# A nanobody against a mycobacterial NlpC/P60 protein

The binder covers a patch of helix, strand and loop on an NlpC/P60 domain-containing protein from Mycobacterium, where aromatic and aliphatic side chains lie among histidines and arginines. All structures here are computed, and every verdict on binding is a prediction drawn from them, not a measurement.

Target: MARIAVKAALTRLGRPYVWGPKGPNQFDCSGLVHWAYAQAGITLGPDTYTQIHQGAPVARGHVEAGDLIFPHAGHVMLAISPTECVEAQQSGVPVKISPMPASYVARRPA

Starting nanobody: QVQLVESGGGLVQAGGSLRLSCAASGSTAGFFLMGWYRQAPGKQRELVAAIDSEGSIYYADSVKGRFTLSRDNAKNTVYLQMNSLKPEDTAVYYCNVVLEDSYWGQGTQVTVSS

Folding the sequences together gives this model.
Amino acid sequence: MARIAVKAALTRLGRPYVWGPKGPNQFDCSGLVHWAYAQAGITLGPDTYTQIHQGAPVARGHVEAGDLIFPHAGHVMLAISPTECVEAQQSGVPVKISPMPASYVARRPA
Amino acid sequence: QVQLVESGGGLVQAGGSLRLSCAASGSTAGFFLMGWYRQAPGKQRELVAAIDSEGSIYYADSVKGRFTLSRDNAKNTVYLQMNSLKPEDTAVYYCNVVLEDSYWGQGTQVTVSS
């Protein structure tokens, strides 16, 4: 499940950020994560405030590919490894790979 | 471990007001998010209002201008003032605190009659 979601998200690198959409060609932060897990057959909530409660808590230093990473309230990234995430960050920034943030809350949906 | 106790729910007529309280036992230092969610029968639990560690407050669009979230750090308590209540506000209201883990209260029923 997580492997499918990570693979799906990586196919979207370079796609535009737009507030509201959940793919397949435009995304906001929670929309990318929602779309990626939908490809794996898992329905996540429509926004970060719902998604932060979907899945088991993950302790810092235990992040695996597929984990949801919340660097602050209102933003979510998808871990692709213990050290990197894929995200739709903000308007004007296409879907990209970013380093794991220094501070975050993490959840494992699957 | 944090335990959360909600109070203030009940039955109220449309247009009325209620104030919900959530008292936390245990430390909430370093919290990520504190606030209120609600769940009506047959629906998913949804955000109502929350405050982050920097003091920014987020409201669901459906409650903006009617509900006010506040926090009393000295009493480790979060409040939700609910004004101009509508029948569609009827739900179980849950207090939530996010640290590394998520903690929930048992819920308090709010029923708004016409």
């Amino acid at each position: 499940m997580a492997r499918i979601a990570v693979k799906a998200a990586l196919t979207r690198l370079g796609r535009p950020y737009v507030w509201g959409p959940k793919g397949p060609n435009q995304f906001d932060c929670s929309g990318l994560v929602h779309w990626a897990y939908a490809q794996a057959g898992i329905t996540l909530g429509p926004d970060t405030y719902t998604q932060i409660h979907q899945g088991a808590p993950v302790a810092r230093g235990h992040v695996e590919a597929g984990d949801l990473i919340f660097p602050h309230a209102g933003h979510v990234m998808l871990a692709i490894s213990p050290t990197e995430c894929v995200e739709a960050q903000q308007s004007g920034v296409p879907v990209k790979i970013s380093p794991m943030p220094a501070s975050y809350v993490a959840r494992r949906p699957a | 471990q944090v335990q959360l106790v909600e109070s203030g729910g009940g039955l109220v007529q449309a247009g009325g007001s209620l104030r919900l309280s959530c008292a936390a036992s245990g430390s909430t230092a370093g919290f990520f998010l504190m606030g209120w969610y609600r769940q009506a029968p047959g629906k998913q639990r949804e955000l109502v209002a929350a405050i982050d560690s920097e003091g920014s407050i987020y409201y669901a669009d459906s409650v903006k201008g009617r509900f006010t979230l506040s926090r009393d750090n000295a009493k480790n308590t979060v409040y939700l003032q609910m004004n101009s209540l509508k029948p569609e506000d009827t739900a179980v209201y849950y207090c939530n605190v996010v640290l590394e883990d998520s903690y929930w209260g048992q819920g308090t029923q709010v029923t708004v009659s016409s």

Numbering is sequential along each chain, without an antibody scheme. Substitutions always refer to the binder.

## Y58F, N96Y and E100R

The predicted effect of Y58F, N96Y and E100R is strongly detrimental. Originally, binder Y58 lies against target Y49 and A73, binder N96 hydrogen-bonds to target H53, and binder E100 bonds with target R60 and R107. The candidate cannot be placed reliably, so its contacts are unknown.

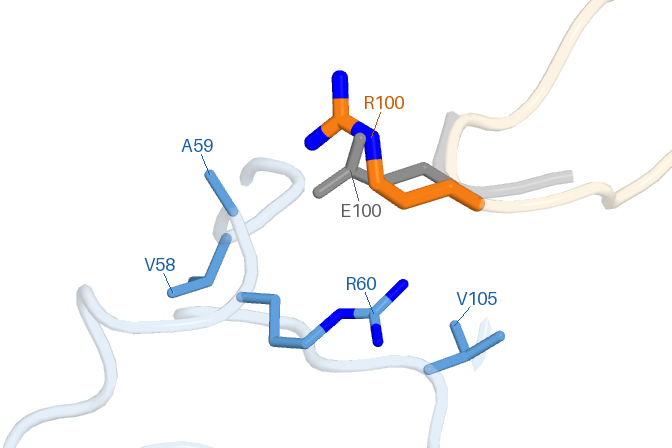
E100R near target V58, A59, R60 and V105, with the old side chain gray, the new one orange and target residues blue. The close-ups each come from a single predicted structure, whose polar contacts are dashed; the text counts only contacts that most of the models share.

## F32L and D101S

The F32L and D101S variant is predicted to bind far less strongly than the start. Binder F32, in CDR1, nestles among target I52, F70, P71, H72, A73 and V105, while binder D101 meets target P57. Leucine may fill the largely nonpolar pocket poorly, but no dependable model emerges.

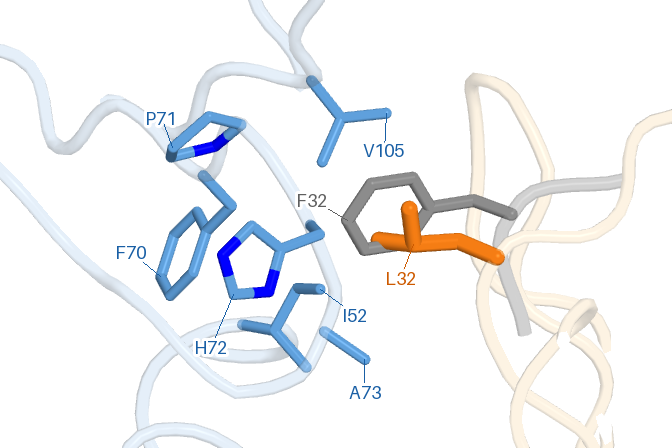
F32L among target I52, F70, P71, H72, A73 and V105.

## T28I and E100Y

Following T28I and E100Y, the binder is predicted to bind more strongly. Binder position 28 makes no lasting contact either way. In CDR3, Y100 lies against target V58, R60 and V105, bonds to the target V58 backbone and keeps its own backbone bond to target R107. The added packing may outweigh the lost links from binder D101 to target P57 and binder S102 to target R107. Both substitutions carry forward.

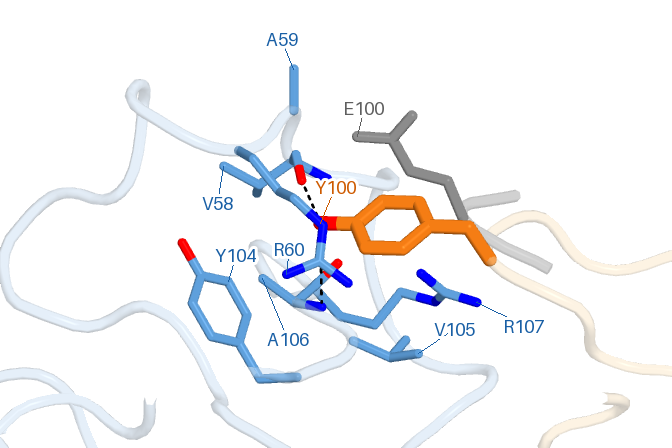
E100Y beside target V58, R60, V105 and R107.

## F32Y, D52N and Y58N

The F32Y, D52N and Y58N changes seem to hurt predicted binding. Binder Y32 bonds to target S103 and Y104 but loses target I52, F70, P71 and A73, suggesting that its hydroxyl draws it out of the pocket. In CDR2, N58 still meets target Y49 but loses the tyrosine's bond to target D47. Binder position 52 only grazes target A73 either way.

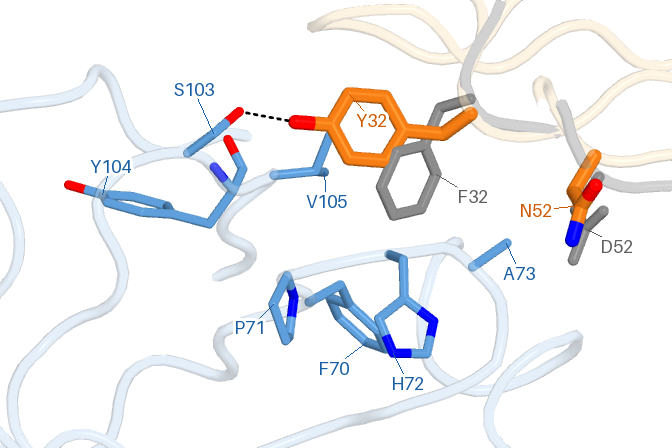
F32Y and D52N near target P71, H72, A73, S103 and Y104.

## N96Q and V98I

The predicted effect of N96Q and V98I is strongly detrimental, and the binder's position becomes uncertain. Binder N96 bonds to target H53, and binder V98 brushes target I52, H53 and R107. Each substitution adds only one carbon, so room here may be limited.

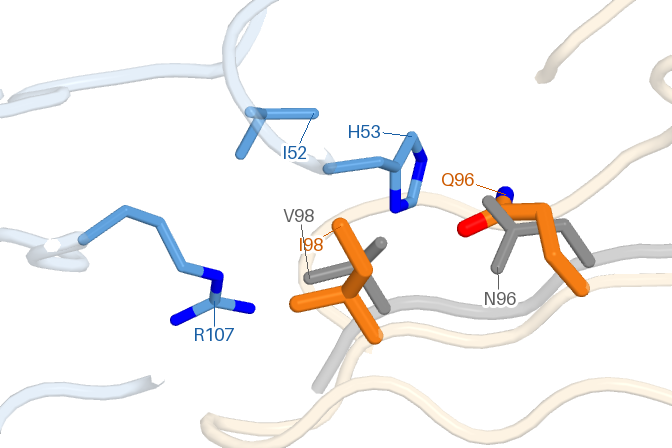
V98I and N96Q beside target I52, H53 and R107.

## N96Q, Y100W and S102Q

The N96Q, Y100W and S102Q variant is expected to bind far less strongly than the best design so far. It enlarges binder N96 and S102, both bonded to target H53, along with the ring beside target V58. Without a trustworthy model, the cause remains open.

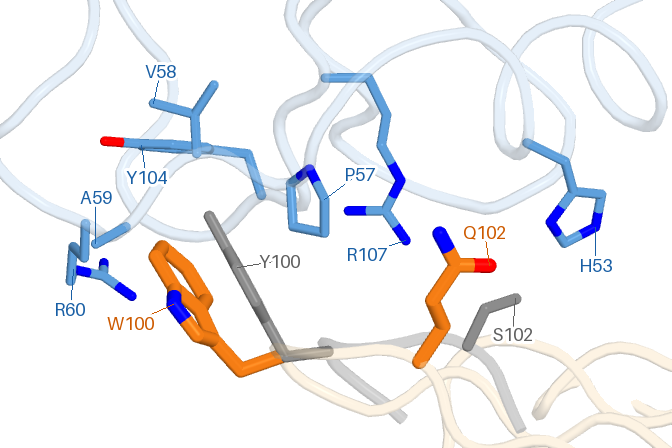
Y100W and S102Q near target H53, V58, R60 and R107.

## M34L and E54G

Following M34L and E54G, the binder is predicted to bind more strongly. Neither position, in CDR1 and CDR2 respectively, touches the target consistently before or after, so contacts do not explain the gain. An effect on loop shape is possible. Both substitutions carry forward.

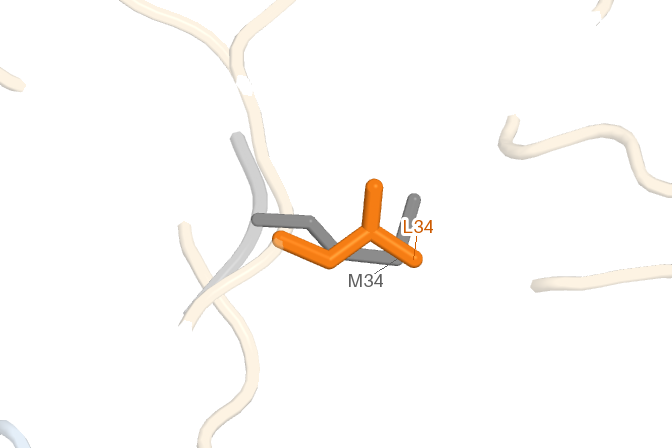
M34L, with no target residue close enough to draw.

## N96D, L99R and S102W

The N96D, L99R and S102W changes seem to do little to predicted binding. Binder D96, shaped like asparagine, keeps the bond to target H53. Binder W102 trades serine's bond for packing against target H53, P57 and R107, while binder R99 stays peripheral. Binder Y37 and Y100 lose their bonds to target H53 and V58 respectively, so gains and losses may cancel. The candidate is not kept.

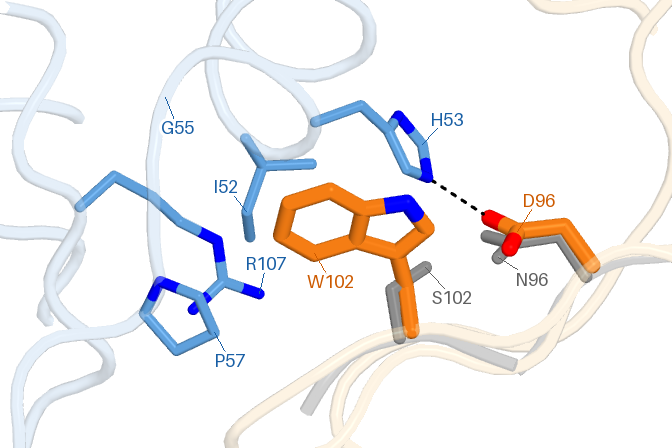
S102W and N96D near target H53, P57 and R107.

## Y58K, Y100E and S102I

The predicted effect of Y58K, Y100E and S102I is detrimental. Binder K58 still rests against target Y49. Binder E100, however, only skims the surface where tyrosine packed and bonded, and binder I102 touches target H53 and R107 but has no hydroxyl to bond with. Either loss could contribute.

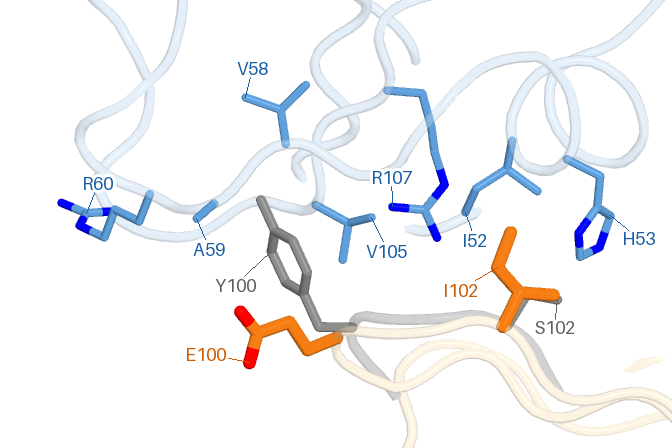
Y100E and S102I near target H53, V58, R60 and R107.

## N96P, Y100Q and S102Y

The N96P, Y100Q and S102Y variant is predicted to bind far less strongly than the best design so far. Binder P96 touches target H53 but cannot hydrogen-bond through its side chain. Binder Q100 keeps target R60 and R107 while losing target V58 and V105. New bonds from binder Y102 to the backbone of target H53 and G55 apparently do not compensate.

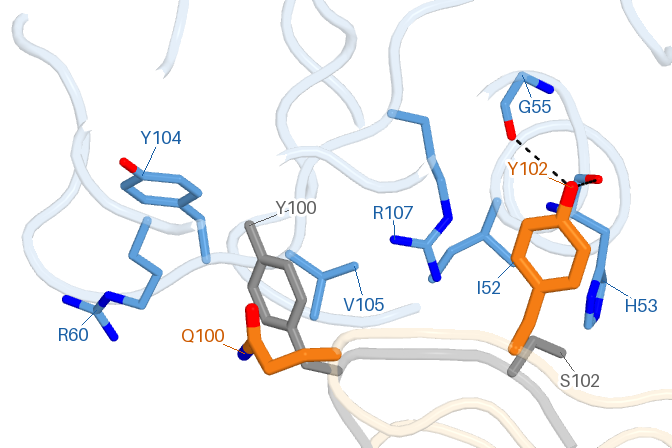
Y100Q and S102Y near target H53, G55, R60 and R107.

## Y58S, V98G and S102Y

Following Y58S, V98G and S102Y, the binder is expected to bind much more weakly, and it has no settled placement. The substitutions remove the ring beside target Y49, strip a side chain from CDR3 and replace a small partner of target H53 with a bulky one. Their effects cannot be separated.

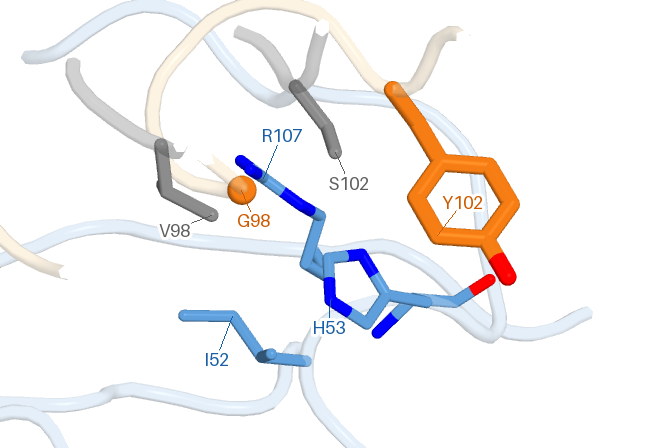
S102Y and V98G, laid onto the earlier design's pose, near target I52, H53 and R107.

## N96H and D101I

The N96H and D101I changes seem to hurt predicted binding badly. Binder D101 only brushes target P57 and R107, whereas binder N96 bonds to target H53. Histidine may be too large to reproduce that bond, though the model is too uncertain to tell.

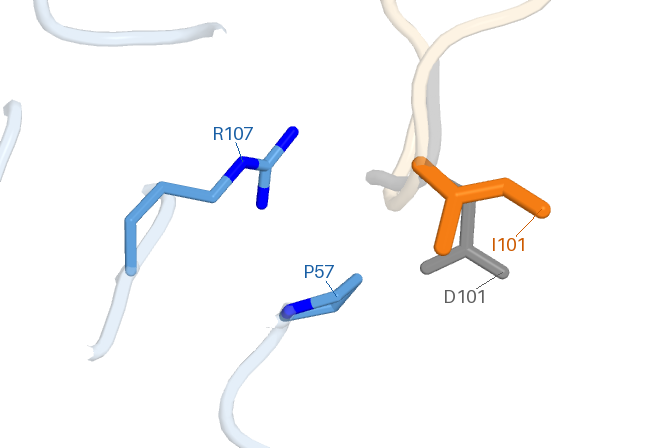
D101I, laid onto the earlier design's pose, near target P57 and R107.

## F32M, V98P and Y100H

The predicted effect of F32M, V98P and Y100H is strongly detrimental. A flexible chain replaces the ring in the target F70 pocket, proline constrains CDR3, and a smaller ring replaces the tyrosine beside target V58. No reliable arrangement shows which matters most.

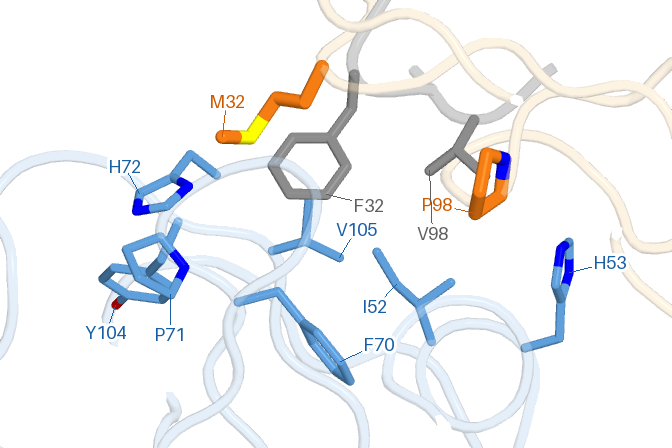
F32M and V98P near target I52, H53, F70, H72 and V105.

## F32W, L99I and Y100W

The F32W, L99I and Y100W variant is predicted to bind far less strongly than the best design so far. Binder W32 bonds to the target F70 backbone and reaches target S103 and Y104 but loses target I52, perhaps being too large to seat fully. Binder W100 packs broadly but loses the bonds to target V58 and A106. Binder position 99 still just grazes target V105.

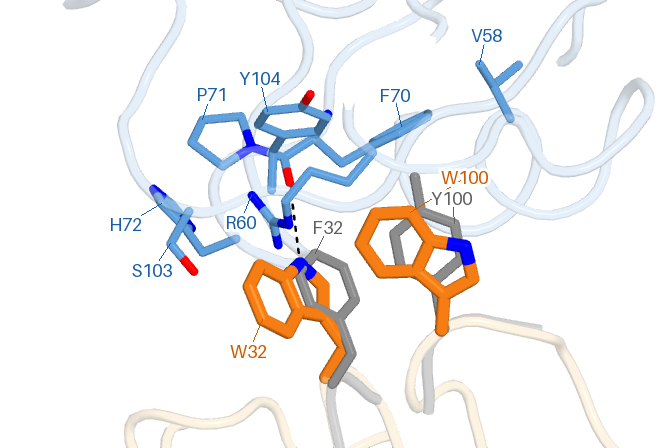
F32W and Y100W near target V58, R60, F70, H72 and Y104.

## F32L and V98T

Following F32L and V98T, the binder is expected to bind much more weakly, and its placement is unresolved. Leucine removes the pocket's aromatic occupant, while threonine brings a hydroxyl near nonpolar target I52. Either could be costly.

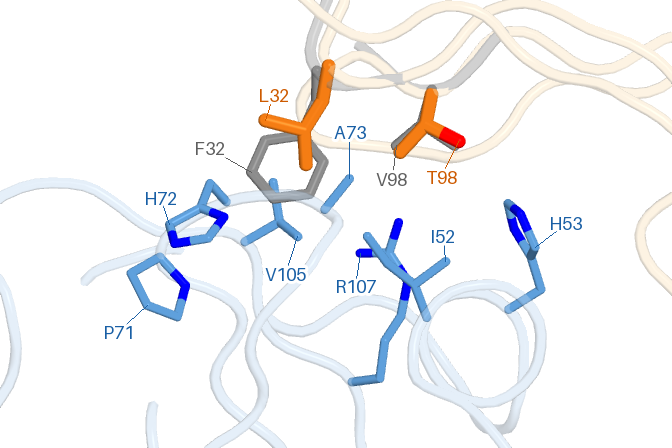
F32L and V98T near target I52, H53, H72 and V105.

## F32Y and Y58G

The F32Y and Y58G changes seem to hurt predicted binding badly. This time binder Y32 stays in the pocket, bonding to the backbone of target H72 and A73, though it loses target P71. Binder G58 has no side chain to cover target Y49, which may account for part of the decline. Binder L33 and Y100 also lose contacts.

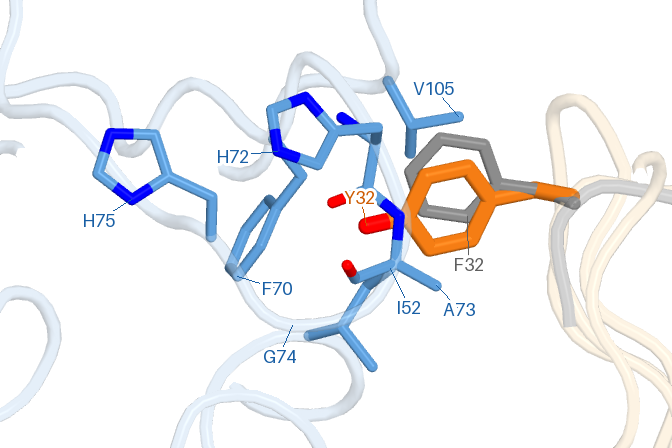
F32Y among target I52, F70, H72, A73 and V105.

## G30S, Y58K and Y100M

The predicted effect of G30S, Y58K and Y100M is favorable. Binder position 30 has no lasting target contact either way, and binder K58 preserves packing against target Y49, plausibly through its hydrocarbon stem. Binder M100 keeps only the backbone bond to target R107, while binder D101 regains target P57. These contacts do not readily explain the gain, but they suggest that the ring at position 100 is dispensable. All three substitutions carry forward.

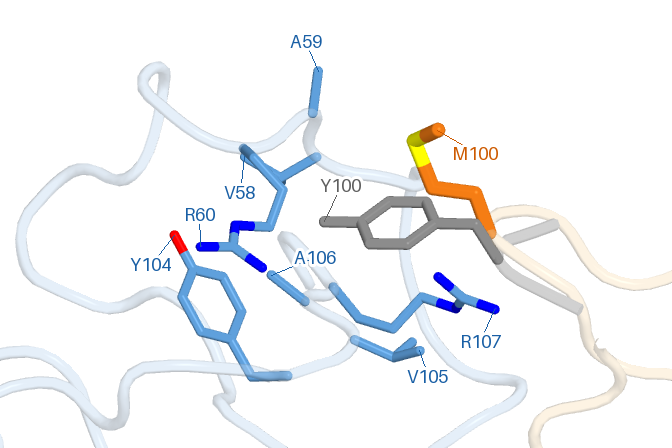
Y100M beside target V58, R60, V105 and R107.

## F32L and V98I

The F32L and V98I variant is predicted to bind far less strongly than the best design so far. Binder L32 retains only target H72 and V105, leaving much of the pocket untouched. Binder I98 presses closer to target I52 and H53, apparently without making up the loss, and binder D101 slips off target P57.

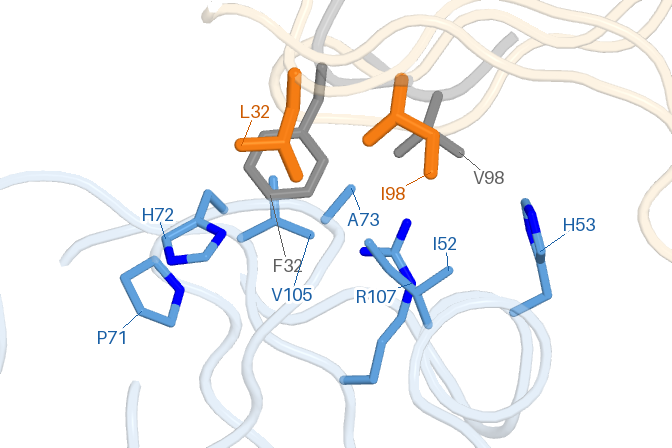
F32L and V98I near target I52, H53, H72 and V105.

## What this target wants from a binder

The best design overall differs from the start by T28I, G30S, M34L, E54G, Y58K and E100M. It is predicted to bind far more strongly than the start, with a confidently modelled interface.

Final nanobody: QVQLVESGGGLVQAGGSLRLSCAASGSIASFFLLGWYRQAPGKQRELVAAIDSGGSIKYADSVKGRFTLSRDNAKNTVYLQMNSLKPEDTAVYYCNVVLMDSYWGQGTQVTVSS

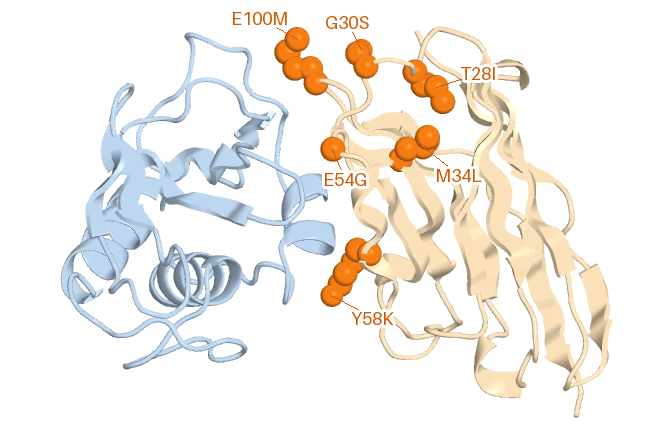
The final complex, with the target pale blue, the binder pale orange and side chains that differ from the start as orange spheres.

Because substitutions always come in groups, preferences at single positions are inferences. The predictions favor phenylalanine at binder position 32, filling the pocket around target I52, F70 and V105. Every candidate with leucine, methionine, tyrosine or tryptophan there fares worse.

Around target H53, they favor hydrogen bonds from binder Y37, N96 and S102, with binder W104 packed alongside. Aspartate at 96 and tryptophan at 102 appear tolerable in one combination, but larger residues or proline at 96, and every replacement tried for binder V98, accompany large predicted losses.

Target Y49 is best kept covered by binder L33, Y37, L47 and a long side chain at 58, lysine or tyrosine rather than glycine, serine or asparagine. At binder position 100, the predictions favor methionine or tyrosine with the backbone bond to target R107 intact, and give no support to tryptophan or to the charged and more polar alternatives tried.